The target is a Rieske domain-containing protein from Candidatus Gottesmanbacteria.

Target sequence: MSKLIKLAAVSDITNGKMKEYKVEDKRITIANINGSFHAFSALCTHAECSLAGGFLDGKAVTCYCHGAQFDLQTGKVLASPATKPLTIYKVKIEKEDIFVEI

Starting antibody Fv, numbered sequentially along each chain: VH: QVQLVQSGAEVKKPGASVKVSCKASGYTFTDYGINWVRQAPGQGLEWMGWIFPGNGITNYAQKVQGRVTMTADTSTSTAYMDLRSLRSDDTAVYYCARFAPRSKGKDDFVWGQGTTVTVSS VL: DIVMTQTPLSLSVTPGQPASISCKSSQSLENYGPYTRLYWYLQKPGQPPQLLIYKVSNRDSGVPDRFSGSGSGTDFTLKISRVEAEDVGIYYCMQYSQLPVTFGQGTKVEIK

Predicted complex (target, then binder):
């Protein structure tokens, strides 16, 4: 069964920023893209570099270690060398809190 | 052996442009990003940006955004940094560097020898 | 942006004595995957920076064991157990957990 876990306040993650959170046995990154919040598996699937340290370009994230790029809506790989997609988590905003469905 | 060899020193006037080259050898050029870092005389290190030659994606430091273009020529394994509208405070040694972080083991970071750019009237 | 602050900015050390350099980040470097990407460099006059320590505490190949790195969170330290003449130069910490890459201001180490 899925569950909602509060990971952050909306104010914790400003536009164009990302933060990584460790929750249970998972690492999850939340990105703010023009007021839209996206939650995804925190590590690049190629070399396990943290995506929170990379950069956003539209609704894509680029890992700065080896240039892998992922679509944040679907998790699909947009640029090699990664071959496996990210896991995308459902985000729910209640009041000023960001909840992620695990 | 991984090596980054840069173009020679440049003297420029304010308002001009400079293009510094960085020729890579000893590895697959398209597999690793190239960072550009500069150091003004007597000052610390300042990151200017990054390019990934494999797909041409760039990210520029805010201070130089709009004045810098980083490119890569995969046929010659050469990265370029083009800085426009030069000012006297752009006087610095410009380094290219391959920062290759790994999830396990030793990180493999390599620096070019540096290129002195002097901007004076 | 993560601001890196080094102290002191200058050290004058008697040969054979220890030296210690502090590097503090404006935010924790721990929330960027399982590794803390904090690095120490030595820059000798007229040369590019040389990597000394990667991932907080790991010496690069050929770096003497008198160099050690430690720390976590926002507080990191480089120690030189016995300073030698060849250790003279400017030491930088660098974080590579998040773009933009940022460096400390540098610590100049001299022999007195």

All structures and binding effects here are computed predictions, untested by experiment.

## Light Gly33 and Gln98

The backbone of light Gly33 hydrogen-bonds to target Glu20 and Arg27, while light Gln98 rests against target Gly53. Is light G33V/Q98D better, worse or a tie?

Far worse, the prediction says. No reliable bound arrangement emerges, so there are no new contacts to read. Valine may distort a backbone shape that glycine allows, but the aspartate could also be responsible.

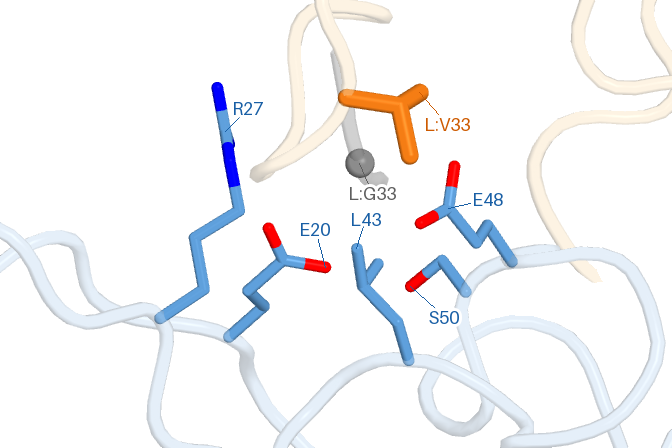
Light G33V laid onto the earlier pose near target Glu20 and Arg27, with the old residue gray, the new one orange and the target's residues blue. Each close-up shows one of several predicted models, with close polar atoms joined by dashes; the text counts only contacts that most of the models share.

## Light Tyr32 and Gln98

Light Tyr32 lies against target Ala52 and Gly53, and light Gln98 also meets Gly53. Does light Y32F/Q98M make a better binder?

Yes, predicted binding improves, and this becomes the working design. Both new residues keep those contacts, and light Tyr96 gains a hydrogen bond to the backbone of target Tyr64. Less polar side chains plausibly suit this alanine and glycine patch, though neither replacement can be credited alone.

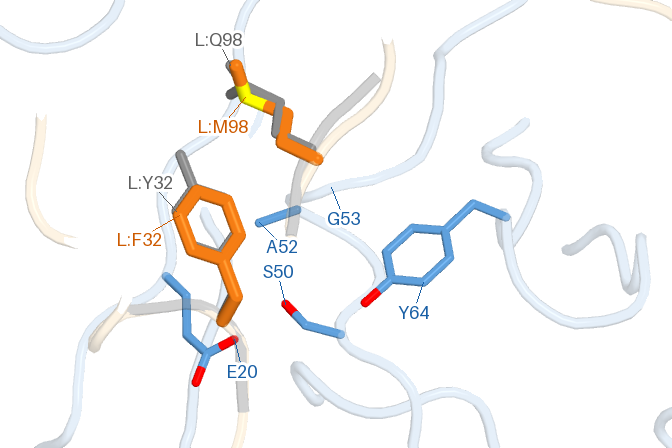
Light Y32F/Q98M beside target Ala52, Gly53 and Tyr64.

## Light Met98 and Leu99

Light Met98 contacts target Gly53. Light Leu99 shares a backbone-to-backbone hydrogen bond with that glycine and leans on target Phe55 and Tyr64. Can you order light M98S/L99I without losing binding?

Yes, binding is expected to hold steady, though the working design stays as it is. Ser98 only grazes Gly53, and Ile99 loses Phe55 while keeping Tyr64 and the hydrogen bond. The lost packing appears dispensable.

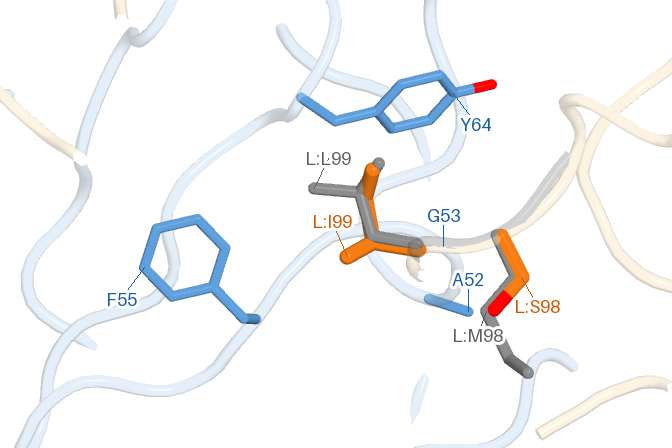
Light M98S/L99I with target Gly53, Phe55 and Tyr64.

## Light Leu99 alone

Would you regret ordering light L99T, which puts a small polar residue where leucine meets target Phe55 and Tyr64?

Not really: predicted binding is about the same, and leucine stays. Thr99 gives up both aromatic contacts, but keeps the backbone bond with target Gly53 and adds one from its side chain. Leucine, isoleucine and threonine all preserve that backbone bond, which may explain why they fare alike.

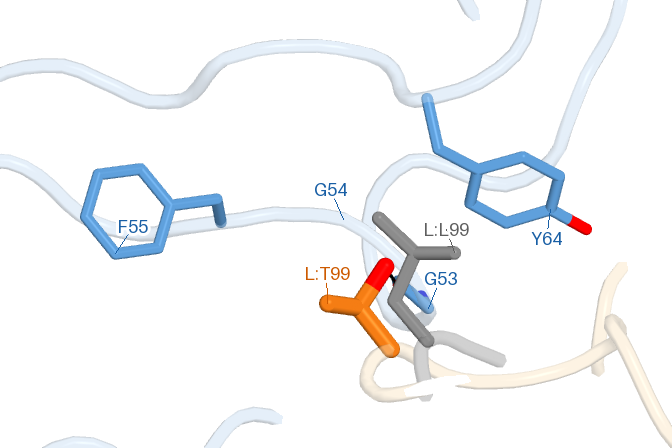
Light L99T with target Gly53, Phe55 and Tyr64.

## Heavy Phe52 and light Arg37

Heavy Phe52 sits against target His66, Gly67 and Pro81, while light Arg37 brushes target Cys49 and Tyr64. Does heavy F52Y/light R37A win, lose or tie?

It is predicted to lose badly, with no dependable model of the complex. The added hydroxyl may not fit, or the arginine may matter more than its faint contacts suggest. This design cannot separate the two.

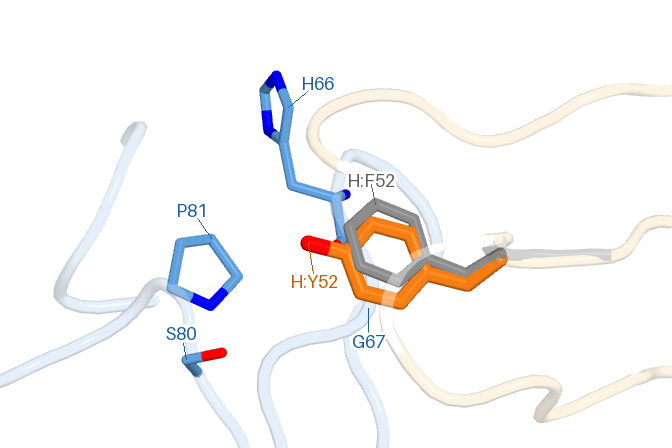
Heavy F52Y near target His66, Gly67 and Pro81.

## Light Pro34

Light Pro34 nestles against target Leu43. Does light P34L improve the binder?

No, predicted binding is far worse, and the antibody cannot be placed with confidence. Leucine is hydrophobic too, so greasiness alone seems insufficient. Proline's ring probably shapes the loop that presents light Gly33 to the target.

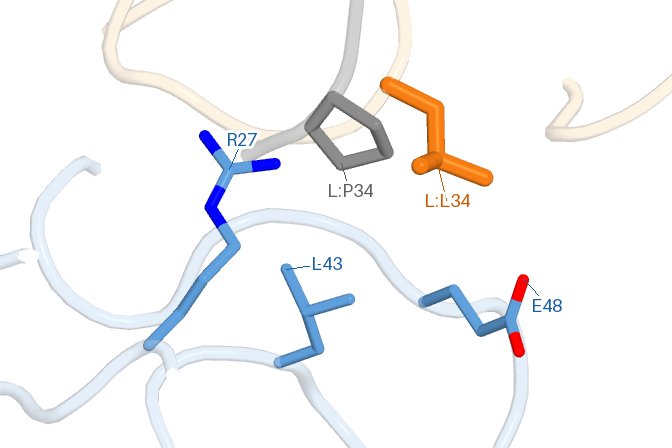
Light P34L near target Arg27, Leu43 and Glu48.

## Heavy Pro101 and light Asn31

Heavy Pro101 contacts target Cys65, and light Asn31 skims target Glu20 and Ser50. Is heavy P101S/light N31V safe to order?

No, binding is expected to drop. Ser101 only brushes target Cys65 and His66, while Val31 remains as peripheral as the asparagine. Heavy Phe52 also loses target Pro81, and light Tyr96 loses its bond to the backbone of target Tyr64. Looser packing around heavy position 101 is a plausible cause, though the valine may contribute.

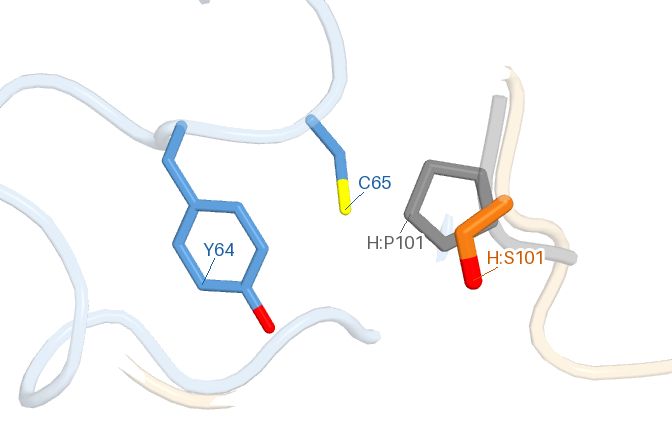
Heavy P101S beside target Tyr64 and Cys65.

## Light Asn31 and Pro34

Light Asn31 lies just within reach of target Glu20 and Ser50, and light Pro34 meets target Leu43. How would you tag light N31Q/P34V: better, worse or tied?

Far worse in the prediction, with no trustworthy placement on the target. The glutamine complicates the reading, but both designs that remove this proline fare very poorly, consistent with a role in holding the loop's shape.

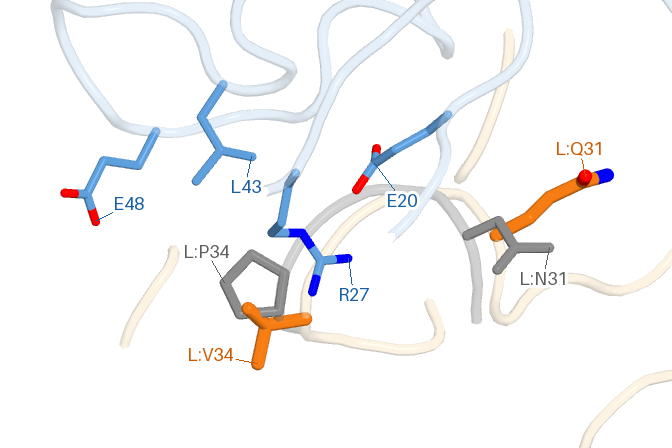
Light N31Q/P34V near target Glu20, Arg27 and Leu43.

## Heavy Trp50

Heavy Trp50 spreads across target Phe55, Tyr64 and Gly67. Does heavy W50I make a stronger binder?

Yes, modeled binding improves, and the replacement joins the working design. Ile50 itself hardly reaches Tyr64, but heavy Phe52 now presses against that tyrosine and leaves target Pro81. Removing the bulky tryptophan may let its neighbor settle into a better position, even as position 50 gives up contact.

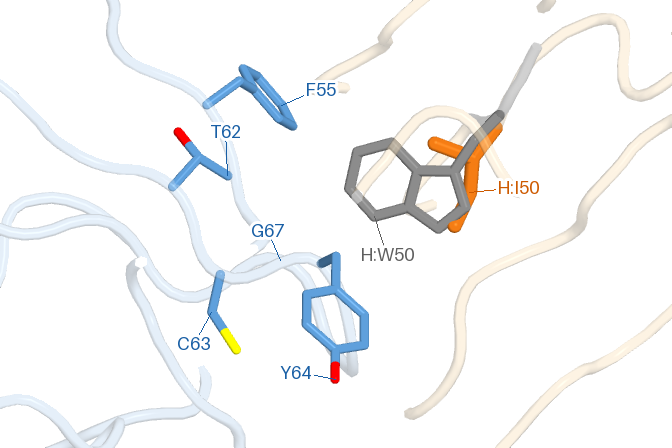
Heavy W50I with target Phe55, Tyr64 and Gly67.

## Heavy Gly54

Heavy Gly54 has no consistent contact with the target. Can you order heavy G54R without worrying about binding?

Yes, predicted binding holds steady, but the replacement is not carried forward. Arg54 reaches target Ser80 and Pro81. Contact at the rim may simply be too weak to repay the cost of restraining a long, flexible side chain.

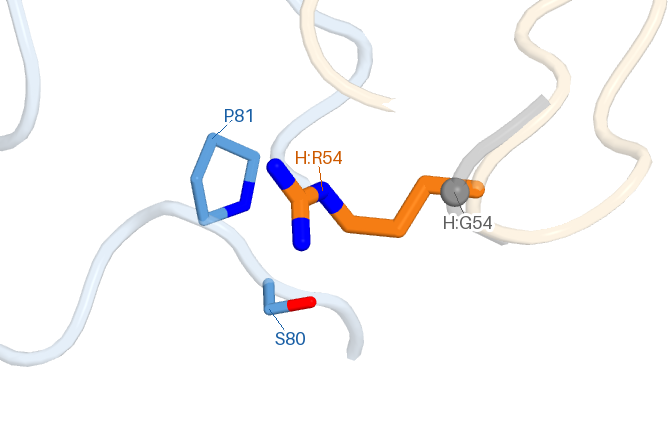
Heavy G54R beside target Ser80 and Pro81.

## Heavy Tyr32 and Pro101

Heavy Tyr32 rests on target His66, and heavy Pro101 on target Cys65. Is heavy Y32D/P101F an order you would regret?

No, it improves predicted binding and becomes the working design. Phe101 covers target Tyr64 and Cys65, and its backbone hydrogen-bonds to His66. Asp32 only grazes His66, and light Tyr96 loses its bond to the Tyr64 backbone. Fuller contact from position 101 plausibly outweighs those losses, although the aspartate's share is unknown.

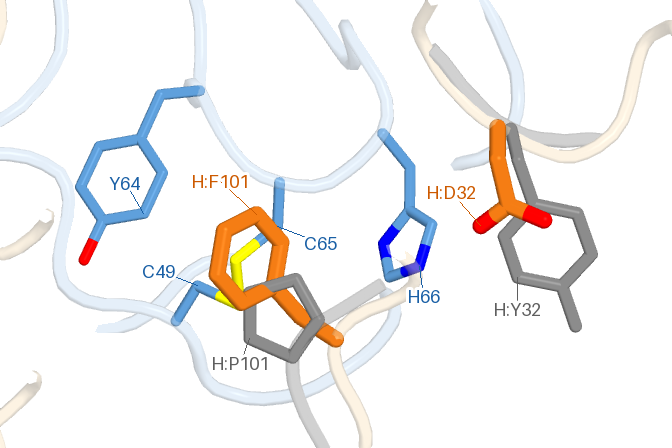
Heavy Y32D/P101F with target Tyr64, Cys65 and His66.

## Heavy Ile57 and light Gly33

Heavy Ile57 fits against target Phe55, Thr62 and Gln69, while the light Gly33 backbone bonds to target Glu20 and Arg27. Is heavy I57V/light G33S a gain, a loss or a draw?

A large predicted loss. Val57 retains only Phe55, and Ser33 trades its hydrogen bonds for glancing contact with target Ser50 and Tyr64. Light Phe32 gains a backbone bond with Ser50, while heavy Phe101 loses Tyr64. The light loop seems to shift, but either replacement could drive the decline.

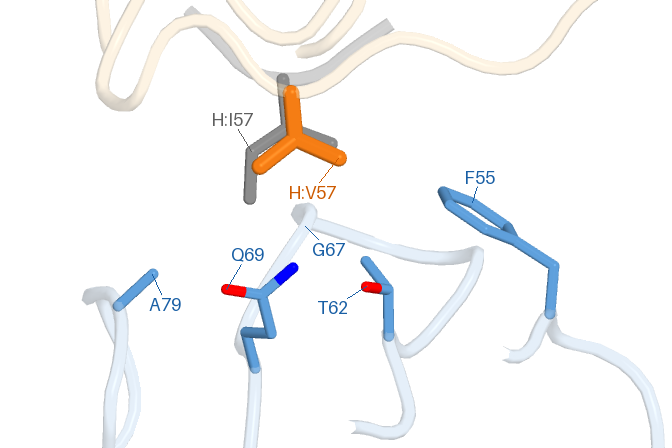
Heavy I57V with target Phe55, Thr62 and Gln69.

## Light Met98 alone

Light Met98 lies against target Gly53. Does light M98R make the antibody bind better?

No, the prediction is essentially unchanged, so methionine stays. Arg98 keeps the Gly53 contact and hydrogen-bonds to the backbones of target Met18 and Ala52. Those bonds may only compensate for the ones arginine would otherwise make with water.

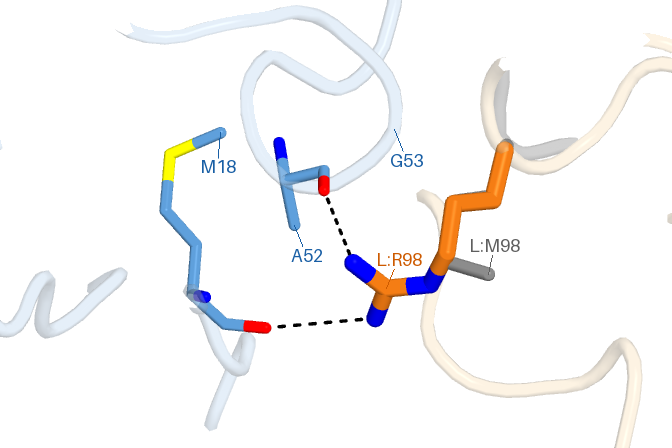
Light M98R with target Met18, Ala52 and Gly53.

## Heavy Ile57 and light Ser97

Heavy Ile57 contacts target Phe55, Thr62 and Gln69, and light Ser97 skims target Gly53 and Tyr64. Can you order heavy I57E/light S97T and expect binding to hold?

No, computed binding falls sharply. Glu57 keeps just a faint touch on Gln69, while Thr97 makes much the same contacts as serine. Lost hydrophobic packing at heavy position 57 is the likelier cause, and would fit the valine design too, though neither isolates it.

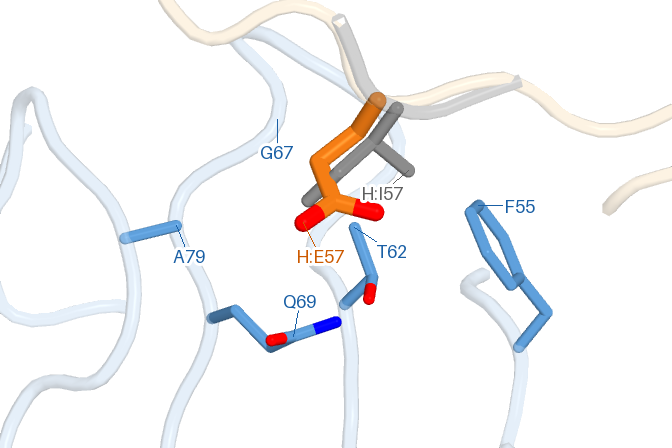
Heavy I57E near target Phe55, Thr62 and Gln69.

## Heavy Asn59 and Phe101

Heavy Asn59 meets target Phe55. Heavy Phe101 lies on target Tyr64 and Cys65, with a backbone bond to His66. Would you regret ordering heavy N59T/F101R?

Probably, since predicted binding gets worse. Thr59 still meets Phe55, and Arg101 still reaches Tyr64 and Cys65, but the His66 bond disappears. A flexible, charged side chain may seat the loop less well than an aromatic ring, though the threonine could share the blame.

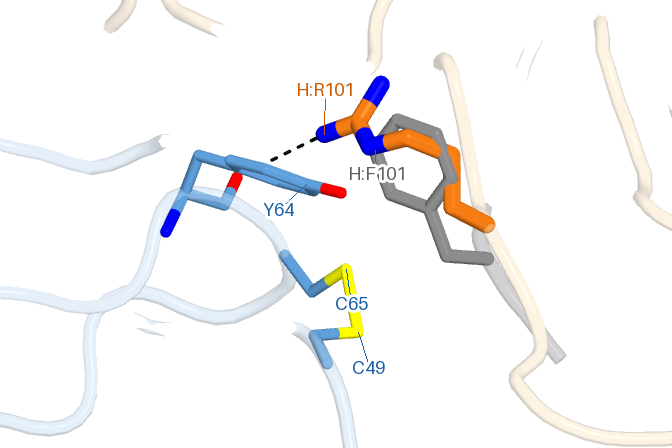
Heavy F101R with target Cys49, Tyr64 and Cys65.

## Light Tyr96

Light Tyr96 leans on target Tyr64 and hydrogen-bonds to it through its own backbone. Is light Y96H better, worse or level?

Level, by prediction, and the working design keeps tyrosine. His96 preserves both interactions, suggesting that a smaller ring can do the same job.

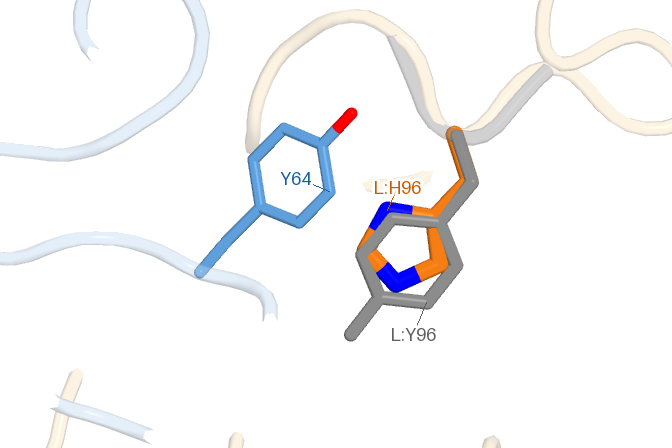
Light Y96H beside target Tyr64.

## What this target wants

The best design carries heavy Y32D/W50I/P101F and light Y32F/Q98M. It is predicted to bind far better than the starting antibody, and its interface is modeled with confidence.

Final sequence: VH: QVQLVQSGAEVKKPGASVKVSCKASGYTFTDDGINWVRQAPGQGLEWMGIIFPGNGITNYAQKVQGRVTMTADTSTSTAYMDLRSLRSDDTAVYYCARFAFRSKGKDDFVWGQGTTVTVSS VL: DIVMTQTPLSLSVTPGQPASISCKSSQSLENFGPYTRLYWYLQKPGQPPQLLIYKVSNRDSGVPDRFSGSGSGTDFTLKISRVEAEDVGIYYCMQYSMLPVTFGQGTKVEIK

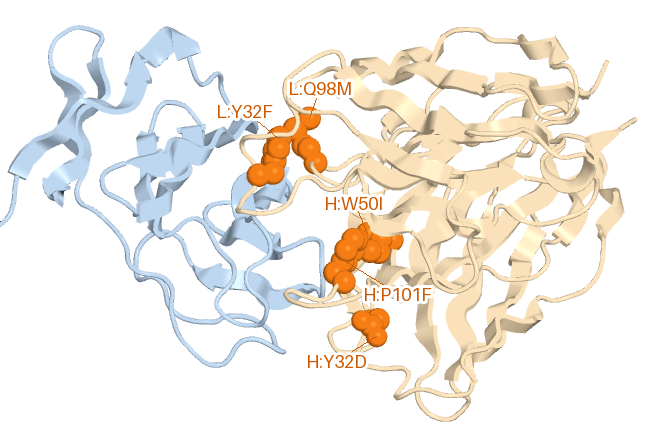
The whole final complex, with the target pale blue, the antibody pale orange and side chains that differ from the start as orange spheres.

The predictions favor surrounding the target's Tyr64 to Gly67 stretch with rings: phenylalanine at heavy 52 and 101, and tyrosine or histidine at light 96. Beside them, isoleucine is preferred to bulky tryptophan at heavy 50. Polar residues complete this region in the final model, with light Arg37 hydrogen-bonding to target Tyr64, and heavy Asn55 to the backbones of target Gly67 and Ser80.

On the flanks, the predictions favor hydrophobic heavy Ile57 against target Phe55, Thr62 and Gln69, with heavy Asn59 alongside, and the light Phe32 and Met98 pair over the target's Ala52 and Gly53 patch. They also favor keeping light Gly33 and Pro34, which offer backbone bonds to target Glu20 and Arg27 and a ring to Leu43. Light 98 and 99 accept varied side chains, with the backbone bond from 99 to target Gly53 persisting in each replacement there.

The clearest thing to avoid is replacing light Pro34. Paired replacements also argue, less directly, against a side chain at light 33, a shorter or charged residue at heavy 57, serine or arginine at heavy 101, and heavy F52Y combined with light R37A. Extra contacts from arginine at heavy 54 or light 98 bring no predicted gain.